The target is a minimal CRISPR polymerase domain-containing protein from Thermogemmatispora, possibly one domain of it.

Target sequence: MGVIEHRSGYQVERVYGIDGDKIGARLEALFIQNDLAEIRRFSQRVTEAMEEIKRLIKCNDGDIVFCSGDSILFLGNFEDEWCRWILQRFAELTGCTASMGVGESPQEAYLGLKLAKAVGGGALIYYRQWETCP

Starting nanobody binder, numbered sequentially along the chain: QVQLVESGGGLVQAGGSLRLSCAASGSIFIVTIMGWYRQAPGKQRDFLAVISRKGSAAYADSVKGRFTISRDNAKNTAYLQMNSLKVEDTAVYYCAAMYRGMPNELYWGQGTQVTVSS

This is the structural model for those sequences.
């Protein structure tokens, strides 16, 4: 029992990309409405959401590669249910959905994120490029 | 039909403790995330704590160190141990859950009142 590593030291570190959906479009609409107070409030909500999500990632042993604006790239091995809750939390804090792409490389996470956006946002996509046997 | 039933609320003096329970029932779907929120009169509902099936938890800064979330998966029940209660903790406390196989959103209980007196 204890002589076999269950995790398979083969635990694959995953790459995760989060991005808010239509954040720029929402800000653009507020600019057009000339609503400085709401621009400030919305910007604060996004900032607070990003800070909370960074904390949640770090508290669960995630490694943040970068965080800029409404985007985060991080490494780790997170449960599906945590990922889904993180997206729900972003929506609670900002009023906008967020999407997440997951893969075994930055490229796969990015492609997963692009696919999540393409299917309408608010989605979590585990992306794997088609594999060939070595 | 899912049901989340909170219990354990009541009146307590500042500095005291309460333990809330939330039992999830009425669903064939697995409860994944369970959590606690609260809402004081005239305010928005605030996140407090959340816990996964594997026991990983996260807390709002405002309650970190005073509140502890736990769960018993066999009973589909989450608990919130609240210590060092303050008057500002007075609110209706809501259980929240997410389910595998249901729409990706939070489902809510009816709430239980917690009142902290000075």
């Amino acid at each position: 029992m204890g002589v076999i590593e269950h995790r398979s030291g083969y635990q694959v570190e995953r790459v995760y990309g989060i991005d808010g959906d239509k954040i720029g479009a929402r800000l653009e609409a507020l600019f057009i409405q000339n609503d400085l107070a709401e621009i400030r409030r919305f910007s604060q909500r996004v900032t607070e959401a990003m800070e909370e999500i960074k904390r949640l990632i770090k508290c669960n042993d995630g490694d943040i590669v970068f965080c800029s604006g409404d985007s985060i790239l991080f490494l780790g091995n997170f449960e599906d249910e945590w990922c889904r809750w993180i997206l729900q939390r972003f929506a609670e804090l900002t009023g906008c959905t967020a999407s997440m792409g997951v893969g075994e490389s930055p490229q796969e996470a990015y492609l997963g994120l692009k696919l999540a956006k393409a299917v309408g946002g608010g989605a979590l996509i585990y992306y794997r490029q088609w594999e060939t046997c070595p | 039909q899912v049901q989340l039933v909170e219990s354990g609320g009541g009146l307590v003096q500042a500095g005291g403790s309460l333990r809330l329970s939330c039992a999830a029932s009425g669903s064939i779907f697995i409860v994944t995330i369970m959590g606690w929120y609260r809402q004081a009169p005239g305010k928005q509902r605030d996140f407090l704590a959340v816990i996964s099936r594997k026991g990983s938890a996260a807390y709002a800064d405002s309650v970190k160190g005073r509140f502890t979330i736990s769960r018993d998966n066999a009973k589909n029940t989450a608990y919130l141990q609240m210590n060092s209660l303050k008057v500002e903790d007075t609110a209706v406390y809501y259980c929240a859950a997410m389910y595998r196989g249901m729409p990706n959103e939070l489902y809510w209980g009816q709430g239980t009142q917690v009142t902290v007196s000075s």

All structures and outcomes here are a model's predictions, unverified by experiment.

Q: The first round makes p.Thr32Ser/p.Asn104Asp in the binder, where Thr32 (CDR1) rests on the target's Glu81 and Asn104 (CDR3) on its Arg84. How does this alter the predicted interaction?

A: It is diminished, and the starting design stays. The model cannot place the variant reliably. Aspartate might seem a natural partner for arginine, but the two mutations cannot be judged separately.

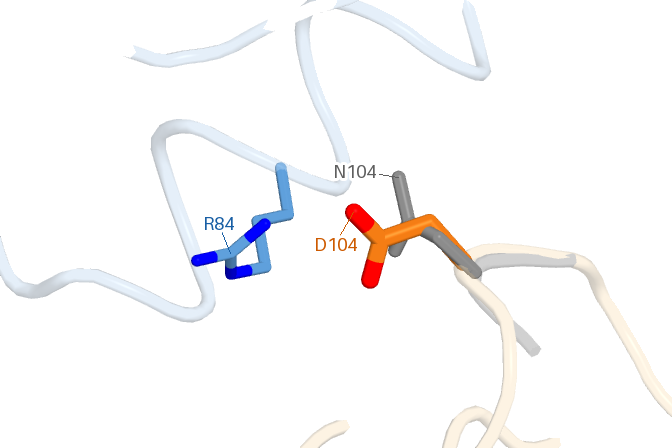
p.Asn104Asp beside the target's Arg84, laid onto the earlier pose, with the old side chain gray, the new one orange and target residues blue. These views use one predicted model apiece and draw its polar contacts as dashes; the text goes by what most predictions agree on, which may be fewer bonds.

Q: Ala57 (CDR2) grazes the target's Trp82, and Leu106 (CDR3) lies against its Gln88. Can p.Ala57Met/p.Leu106Met be regarded as beneficial for predicted binding?

A: No, it is detrimental. No dependable pose emerges to show which methionine is responsible.

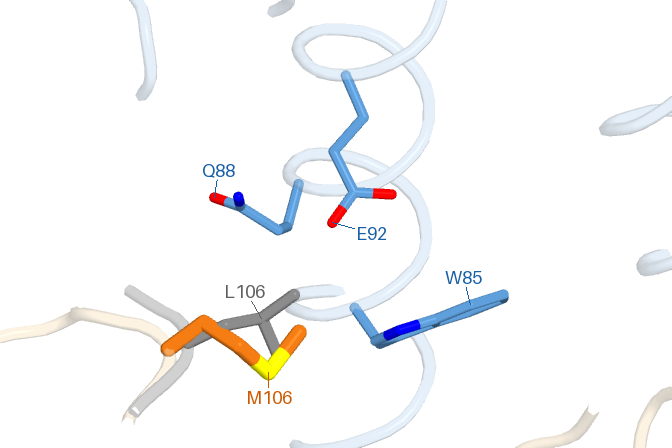
p.Leu106Met, overlaid near the target's Trp85, Gln88 and Glu92.

Q: Ser56 (CDR2) only brushes the target's Asn60 and Trp82. Is p.Ser56Gly predicted to bind better than, worse than or the same as the best design so far?

A: Worse, with an uncertain pose. Such faint contacts do not explain the loss, though glycine may loosen the loop.

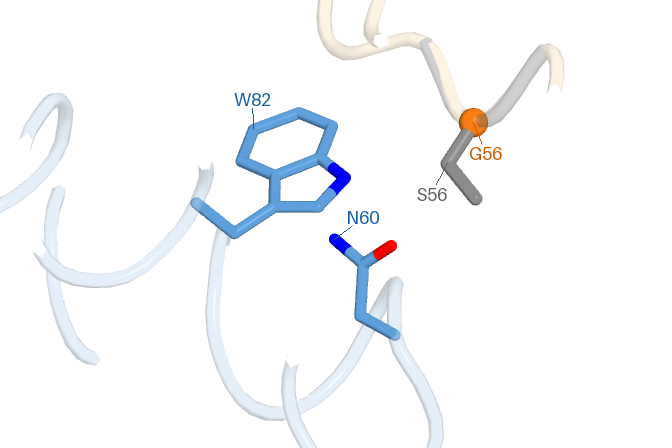
p.Ser56Gly, overlaid near the target's Asn60 and Trp82.

Q: p.Asn104Arg replaces the asparagine that meets the target's Arg84. True or false: predicted binding falls below that of the best design so far.

A: True, and the binder finds no clear placement. Like charges may repel, although the earlier variant with aspartate here also lost ground.

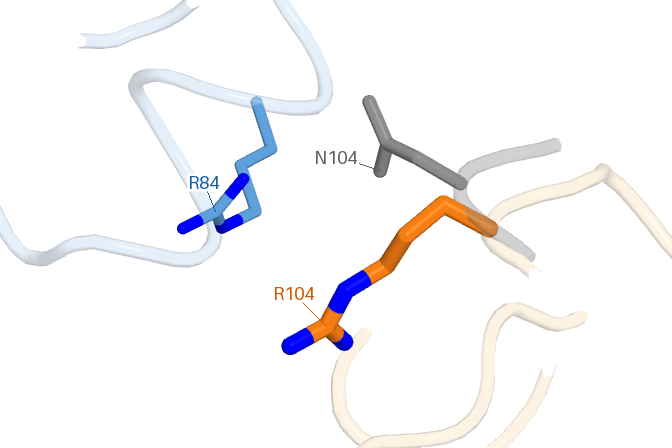
p.Asn104Arg, overlaid beside the target's Arg84.

Q: Ile33 (CDR1) sits against the target's Glu81 and Trp85, while Ser56 skims its Asn60 and Trp82. State how p.Ile33Trp/p.Ser56Gly alters the modelled interaction.

A: It is diminished, and the pose is unresolved. Tryptophan could crowd the site, but the glycine is already unfavorable alone.

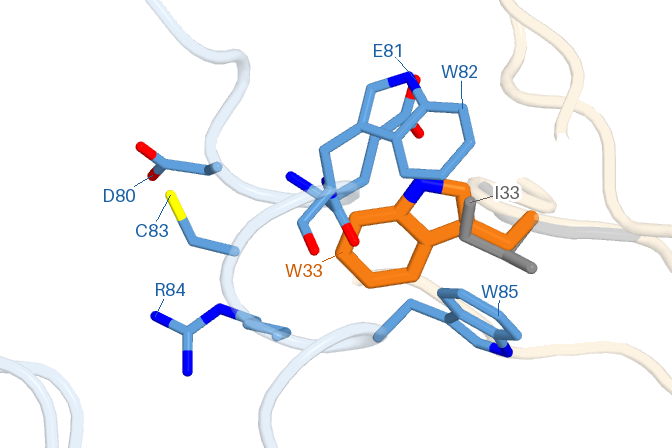
p.Ile33Trp, overlaid near the target's Glu81, Trp82 and Trp85.

Q: Ser52 (CDR2) hydrogen-bonds to the target's Glu79 and touches its Glu81; Asn104 contacts its Arg84. Is p.Ser52Tyr/p.Asn104Tyr expected to help engagement?

A: No, it is expected to hinder it. There is no trustworthy pose, but two large rings may fit poorly where small polar groups sat.

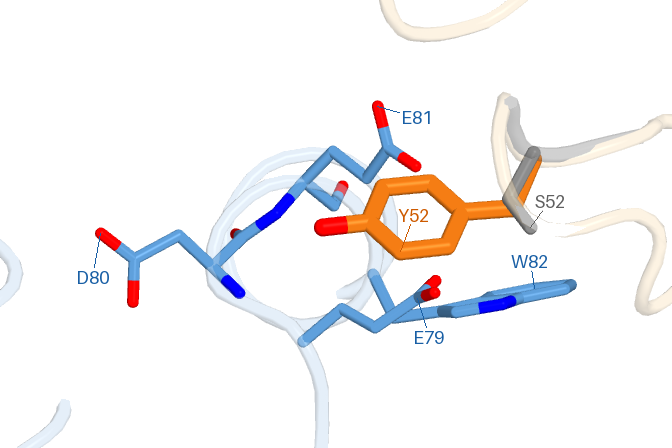
p.Ser52Tyr, overlaid near the target's Glu79, Glu81 and Trp82.

Q: p.Ser52Thr/p.Leu106Val changes the binder's contacts with the target's Glu79 and Glu81 (Ser52) and Gln88 (Leu106). Is predicted binding better, worse or the same?

A: Worse, again without a settled pose. Threonine keeps the hydroxyl and valine stays hydrophobic, but either the added branch or the shorter reach could matter.

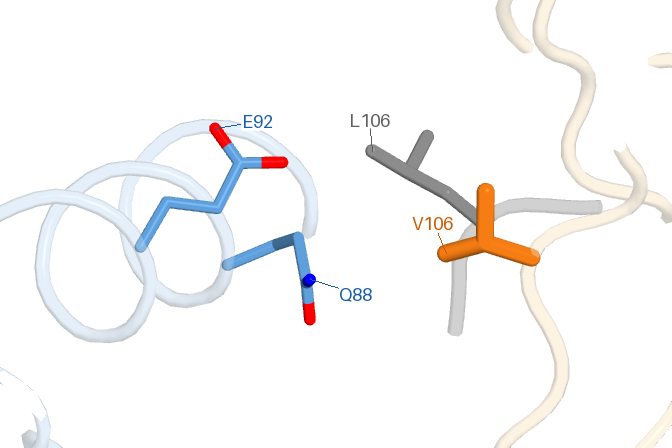
p.Leu106Val, overlaid near the target's Gln88 and Glu92.

Q: Thr32 leans on the target's Glu81. True or false: with p.Thr32Arg, the binder is predicted to hold the target less well.

A: True, so the starting design still stands. The model gives no reliable complex. Arginine offers a complementary charge but may be too long here.

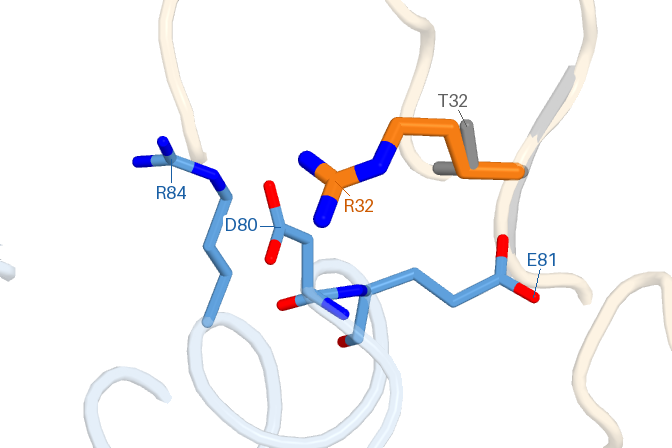
p.Thr32Arg, overlaid near the target's Asp80, Glu81 and Arg84.

Q: Arg53 (CDR2) lies against the target's Glu81, with a backbone hydrogen bond to it, and Glu105 (CDR3) grazes its Gln88. How does p.Arg53His/p.Glu105Lys alter the computed interaction?

A: It is greatly enhanced, and this becomes the best design so far. His53 keeps the backbone bond, and Lys105 forms one with Gln88. The binder's framework Tyr37 gains hydrogen bonds to the target's Glu52 and Arg89, also packing against the latter. The binder seems better seated overall, though neither mutation can be credited alone.

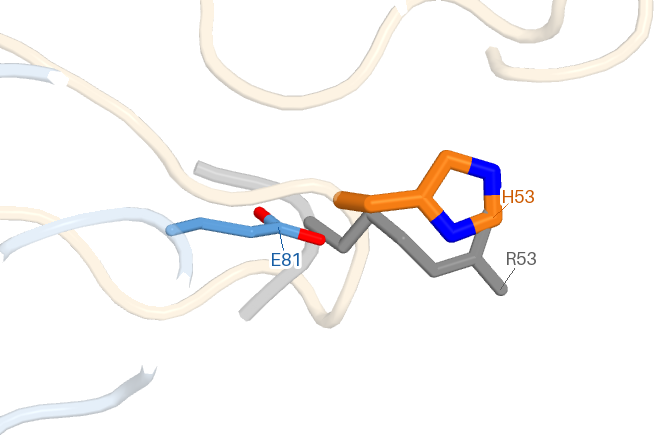
p.Arg53His beside the target's Glu81.

Q: Ser52 bonds to the target's Glu79, and Leu106 now covers its Trp85, Gln88 and Glu92. Can p.Ser52Phe/p.Leu106Asn be regarded as beneficial in the model?

A: No, it is highly detrimental. The pose shifts, and Phe52 meets the target's Trp82 and Trp85 instead of Glu79. Asn106 scarcely reaches Gln88 and Glu92. The binder's Phe47 gains contact with Trp85, but Tyr37 loses that contact and its bonds to Glu52 and Arg89. The new aromatic packing apparently cannot repay these losses.

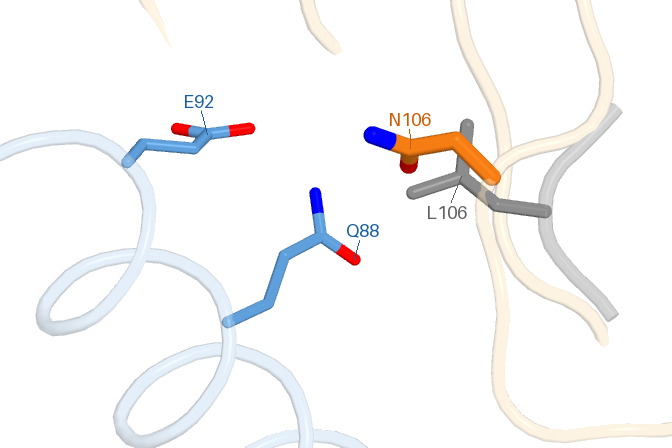
p.Leu106Asn near the target's Gln88 and Glu92, with the old binder laid onto the new pose.

Q: Asn104 now makes a backbone hydrogen bond with the target's Gln88. Is p.Asn104Thr predicted to be better than, worse than or the same as the best design so far?

A: Far worse, and no firm pose remains. A backbone bond need not depend on the side chain, so asparagine may instead be supporting the loop's shape.

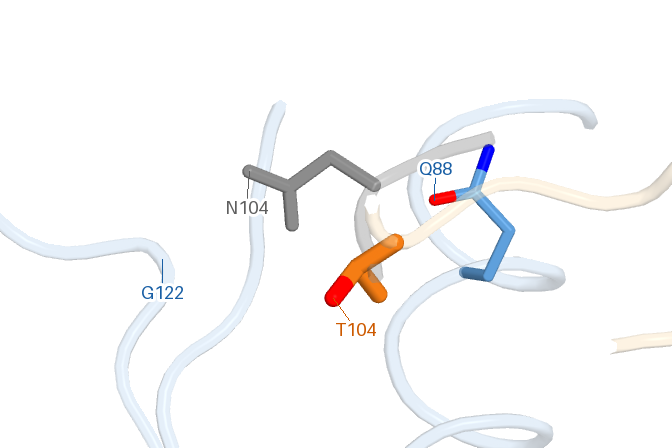
p.Asn104Thr near the target's Gln88 and Gly122.

Q: Ala58 (CDR2) nestles against the target's Cys59 and Trp82. True or false: p.Ala58Ser lowers predicted binding.

A: False; it improves, and the mutation is carried forward. Ser58 keeps both contacts and adds a hydrogen bond to the target's Asn60. That bond, won with little extra bulk, probably outweighs the binder's lost contact between Leu106 and the target's Glu92.

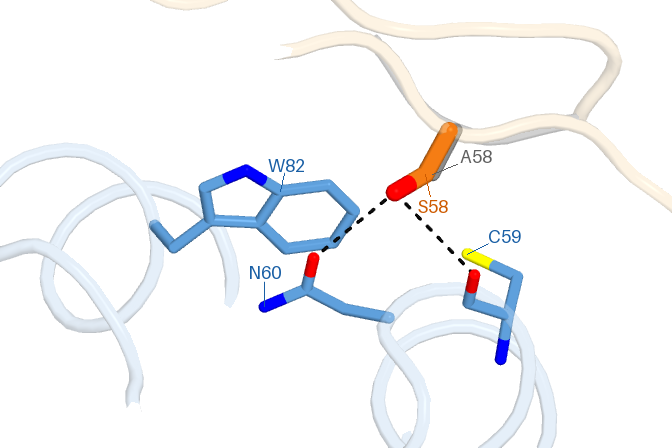
p.Ala58Ser among the target's Cys59, Asn60 and Trp82.

Q: Ser58 contacts the target's Cys59, Asn60 and Trp82, while Tyr59 (CDR2) brushes Cys59. State how p.Ser58Gly/p.Tyr59Phe alters the predicted interaction.

A: It is diminished, so the mutations are dropped. Gly58 only skims the target's Leu56 and Trp82, and Phe59 just reaches Leu56. Losing serine's packing and hydrogen bond is a plausible cause, though Phe59 may contribute.

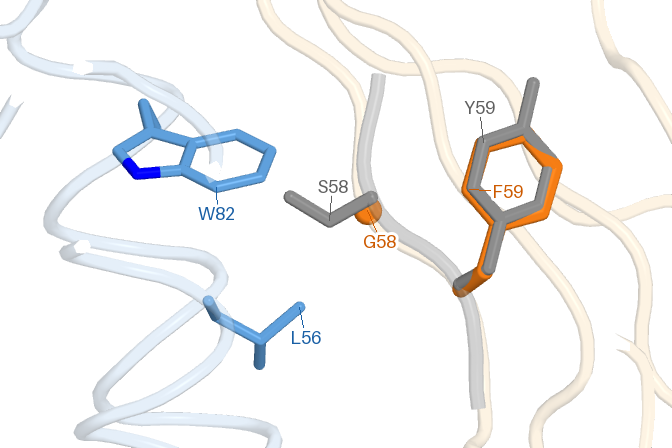
p.Ser58Gly/p.Tyr59Phe near the target's Leu56 and Trp82, with the old binder laid onto the new pose.

Q: Tyr99 (CDR3) has no lasting target contact, and Leu106 rests on the target's Trp85, Gln88 and Arg89. Is p.Tyr99Phe/p.Leu106Met expected to benefit engagement?

A: Yes, it is predicted to help, and both mutations are kept. Phe99 still makes no stable contact, while Met106 retains leucine's partners and adds the target's Glu92. Methionine's flexible reach may suit this helix surface, but an indirect effect of Phe99 is possible. Met106 fared worse in the second round, with another companion mutation and parent design.

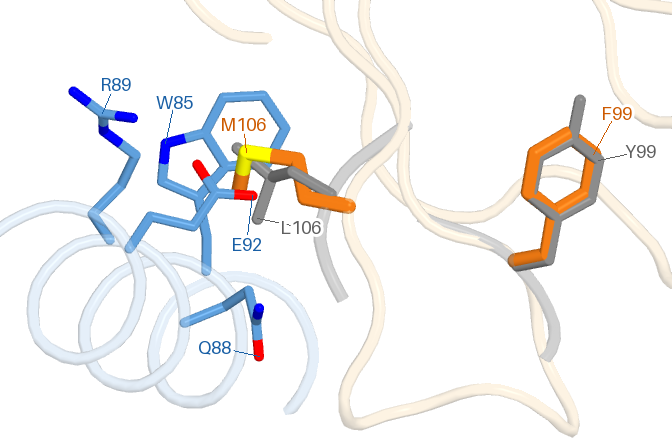
p.Tyr99Phe/p.Leu106Met with the target's Trp85, Gln88, Arg89 and Glu92.

Q: Thr32 still touches the target's Glu81, and Asn104 now grazes its Gln88 and Gly122. On this background, is p.Thr32Ser/p.Asn104Asp predicted to be better, worse or the same?

A: Far worse, with no credible placement. Asn104's light contacts do not explain this; loop shape or the loss of threonine's methyl group might.

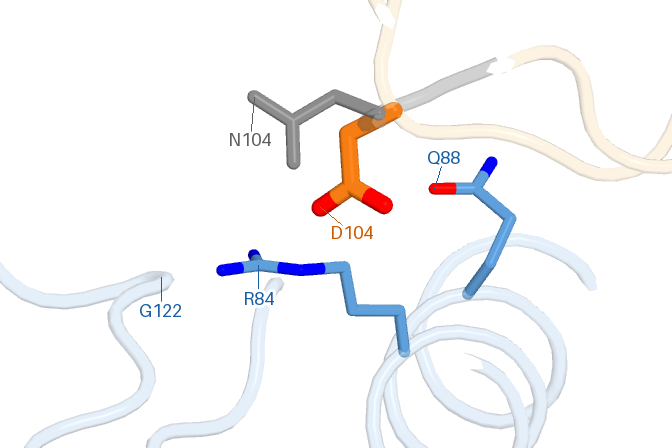
p.Asn104Asp, overlaid near the target's Arg84, Gln88 and Gly122.

Q: Ser56 now lies just within reach of the target's Glu79. True or false: with p.Ser56Gly, predicted binding is weaker than for the best design so far.

A: False; it is about the same, and serine stays. Gly56 brushes Glu79 too. The stronger interface may now tolerate a mutation that the starting design did not.

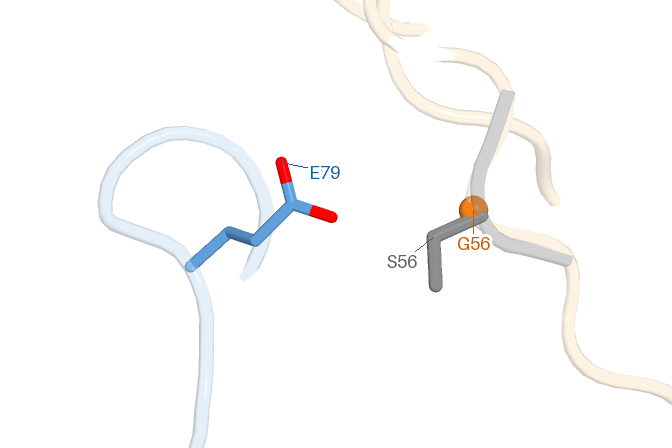
p.Ser56Gly beside the target's Glu79.

Q: Ser52 bonds to the target's Glu79, and Asn104 lightly touches its Gln88 and Gly122. How does p.Ser52Asn/p.Asn104Ser alter the modelled interaction?

A: It is greatly diminished. Asn52 loses Glu79 and only grazes the target's Cys59 and Asn60, while Ser104 packs against and hydrogen-bonds to its Arg84. In the binder's framework, Gln44 loses its hold on the target's Glu48, and Phe47 trades the target's Cys59 for Glu52. One new bond seemingly cannot offset this wider disruption.

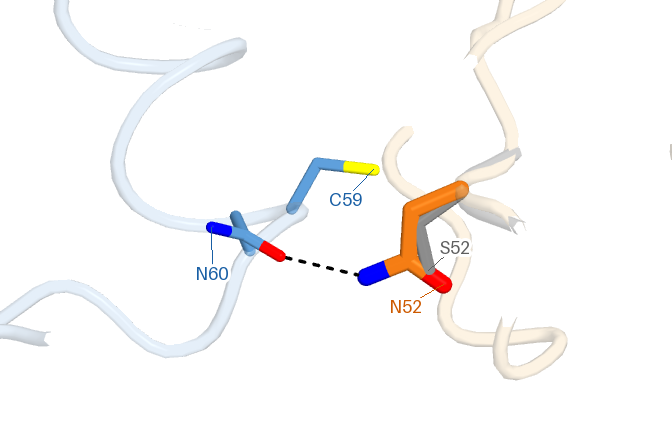
p.Ser52Asn near the target's Cys59 and Asn60, with the old binder laid onto the new pose.

The best design overall carries p.Arg53His/p.Ala58Ser/p.Tyr99Phe/p.Glu105Lys/p.Leu106Met. It is predicted to bind far better than the start, with a confidently modelled interface.

Final sequence: QVQLVESGGGLVQAGGSLRLSCAASGSIFIVTIMGWYRQAPGKQRDFLAVISHKGSASYADSVKGRFTISRDNAKNTAYLQMNSLKVEDTAVYYCAAMFRGMPNKMYWGQGTQVTVSS

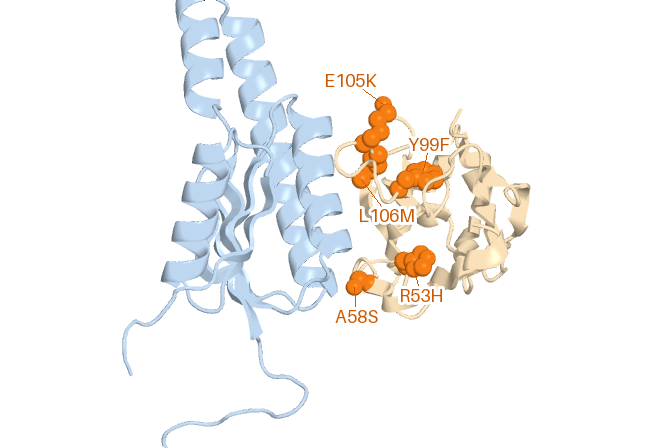
The whole final complex, with the target pale blue, the binder pale orange and side chains that differ from the start as orange spheres.

The predictions favor hydrophobic cover for the target's helical Trp82 and Trp85. The binder's Ile33 and Val50 meet both, while Ala96, Met98 and Met106 gather on Trp85, and Met106 extends to the target's Gln88, Arg89 and Glu92. The framework matters too: Tyr37 hydrogen-bonds to the target's Glu52, Trp85 and Arg89, Gln44 to its Glu48 and Trp108 to its Glu92, while Phe47 covers its Leu56 and Cys59.

In CDR2, the model favors small hydroxyl side chains, with Ser52 bonding to the target's Glu79 and Ser58 to its Asn60. It also favors His53 together with Lys105 in CDR3, and Phe99 together with Met106.

The predictions argue against replacing the binder's Thr32, Ser52 or Asn104, since every variant that does so fares worse, although Ser52 is never changed alone. Variants with tryptophan at binder position 33, glycine at 58, or valine or asparagine at 106 are also disfavored, each alongside another mutation.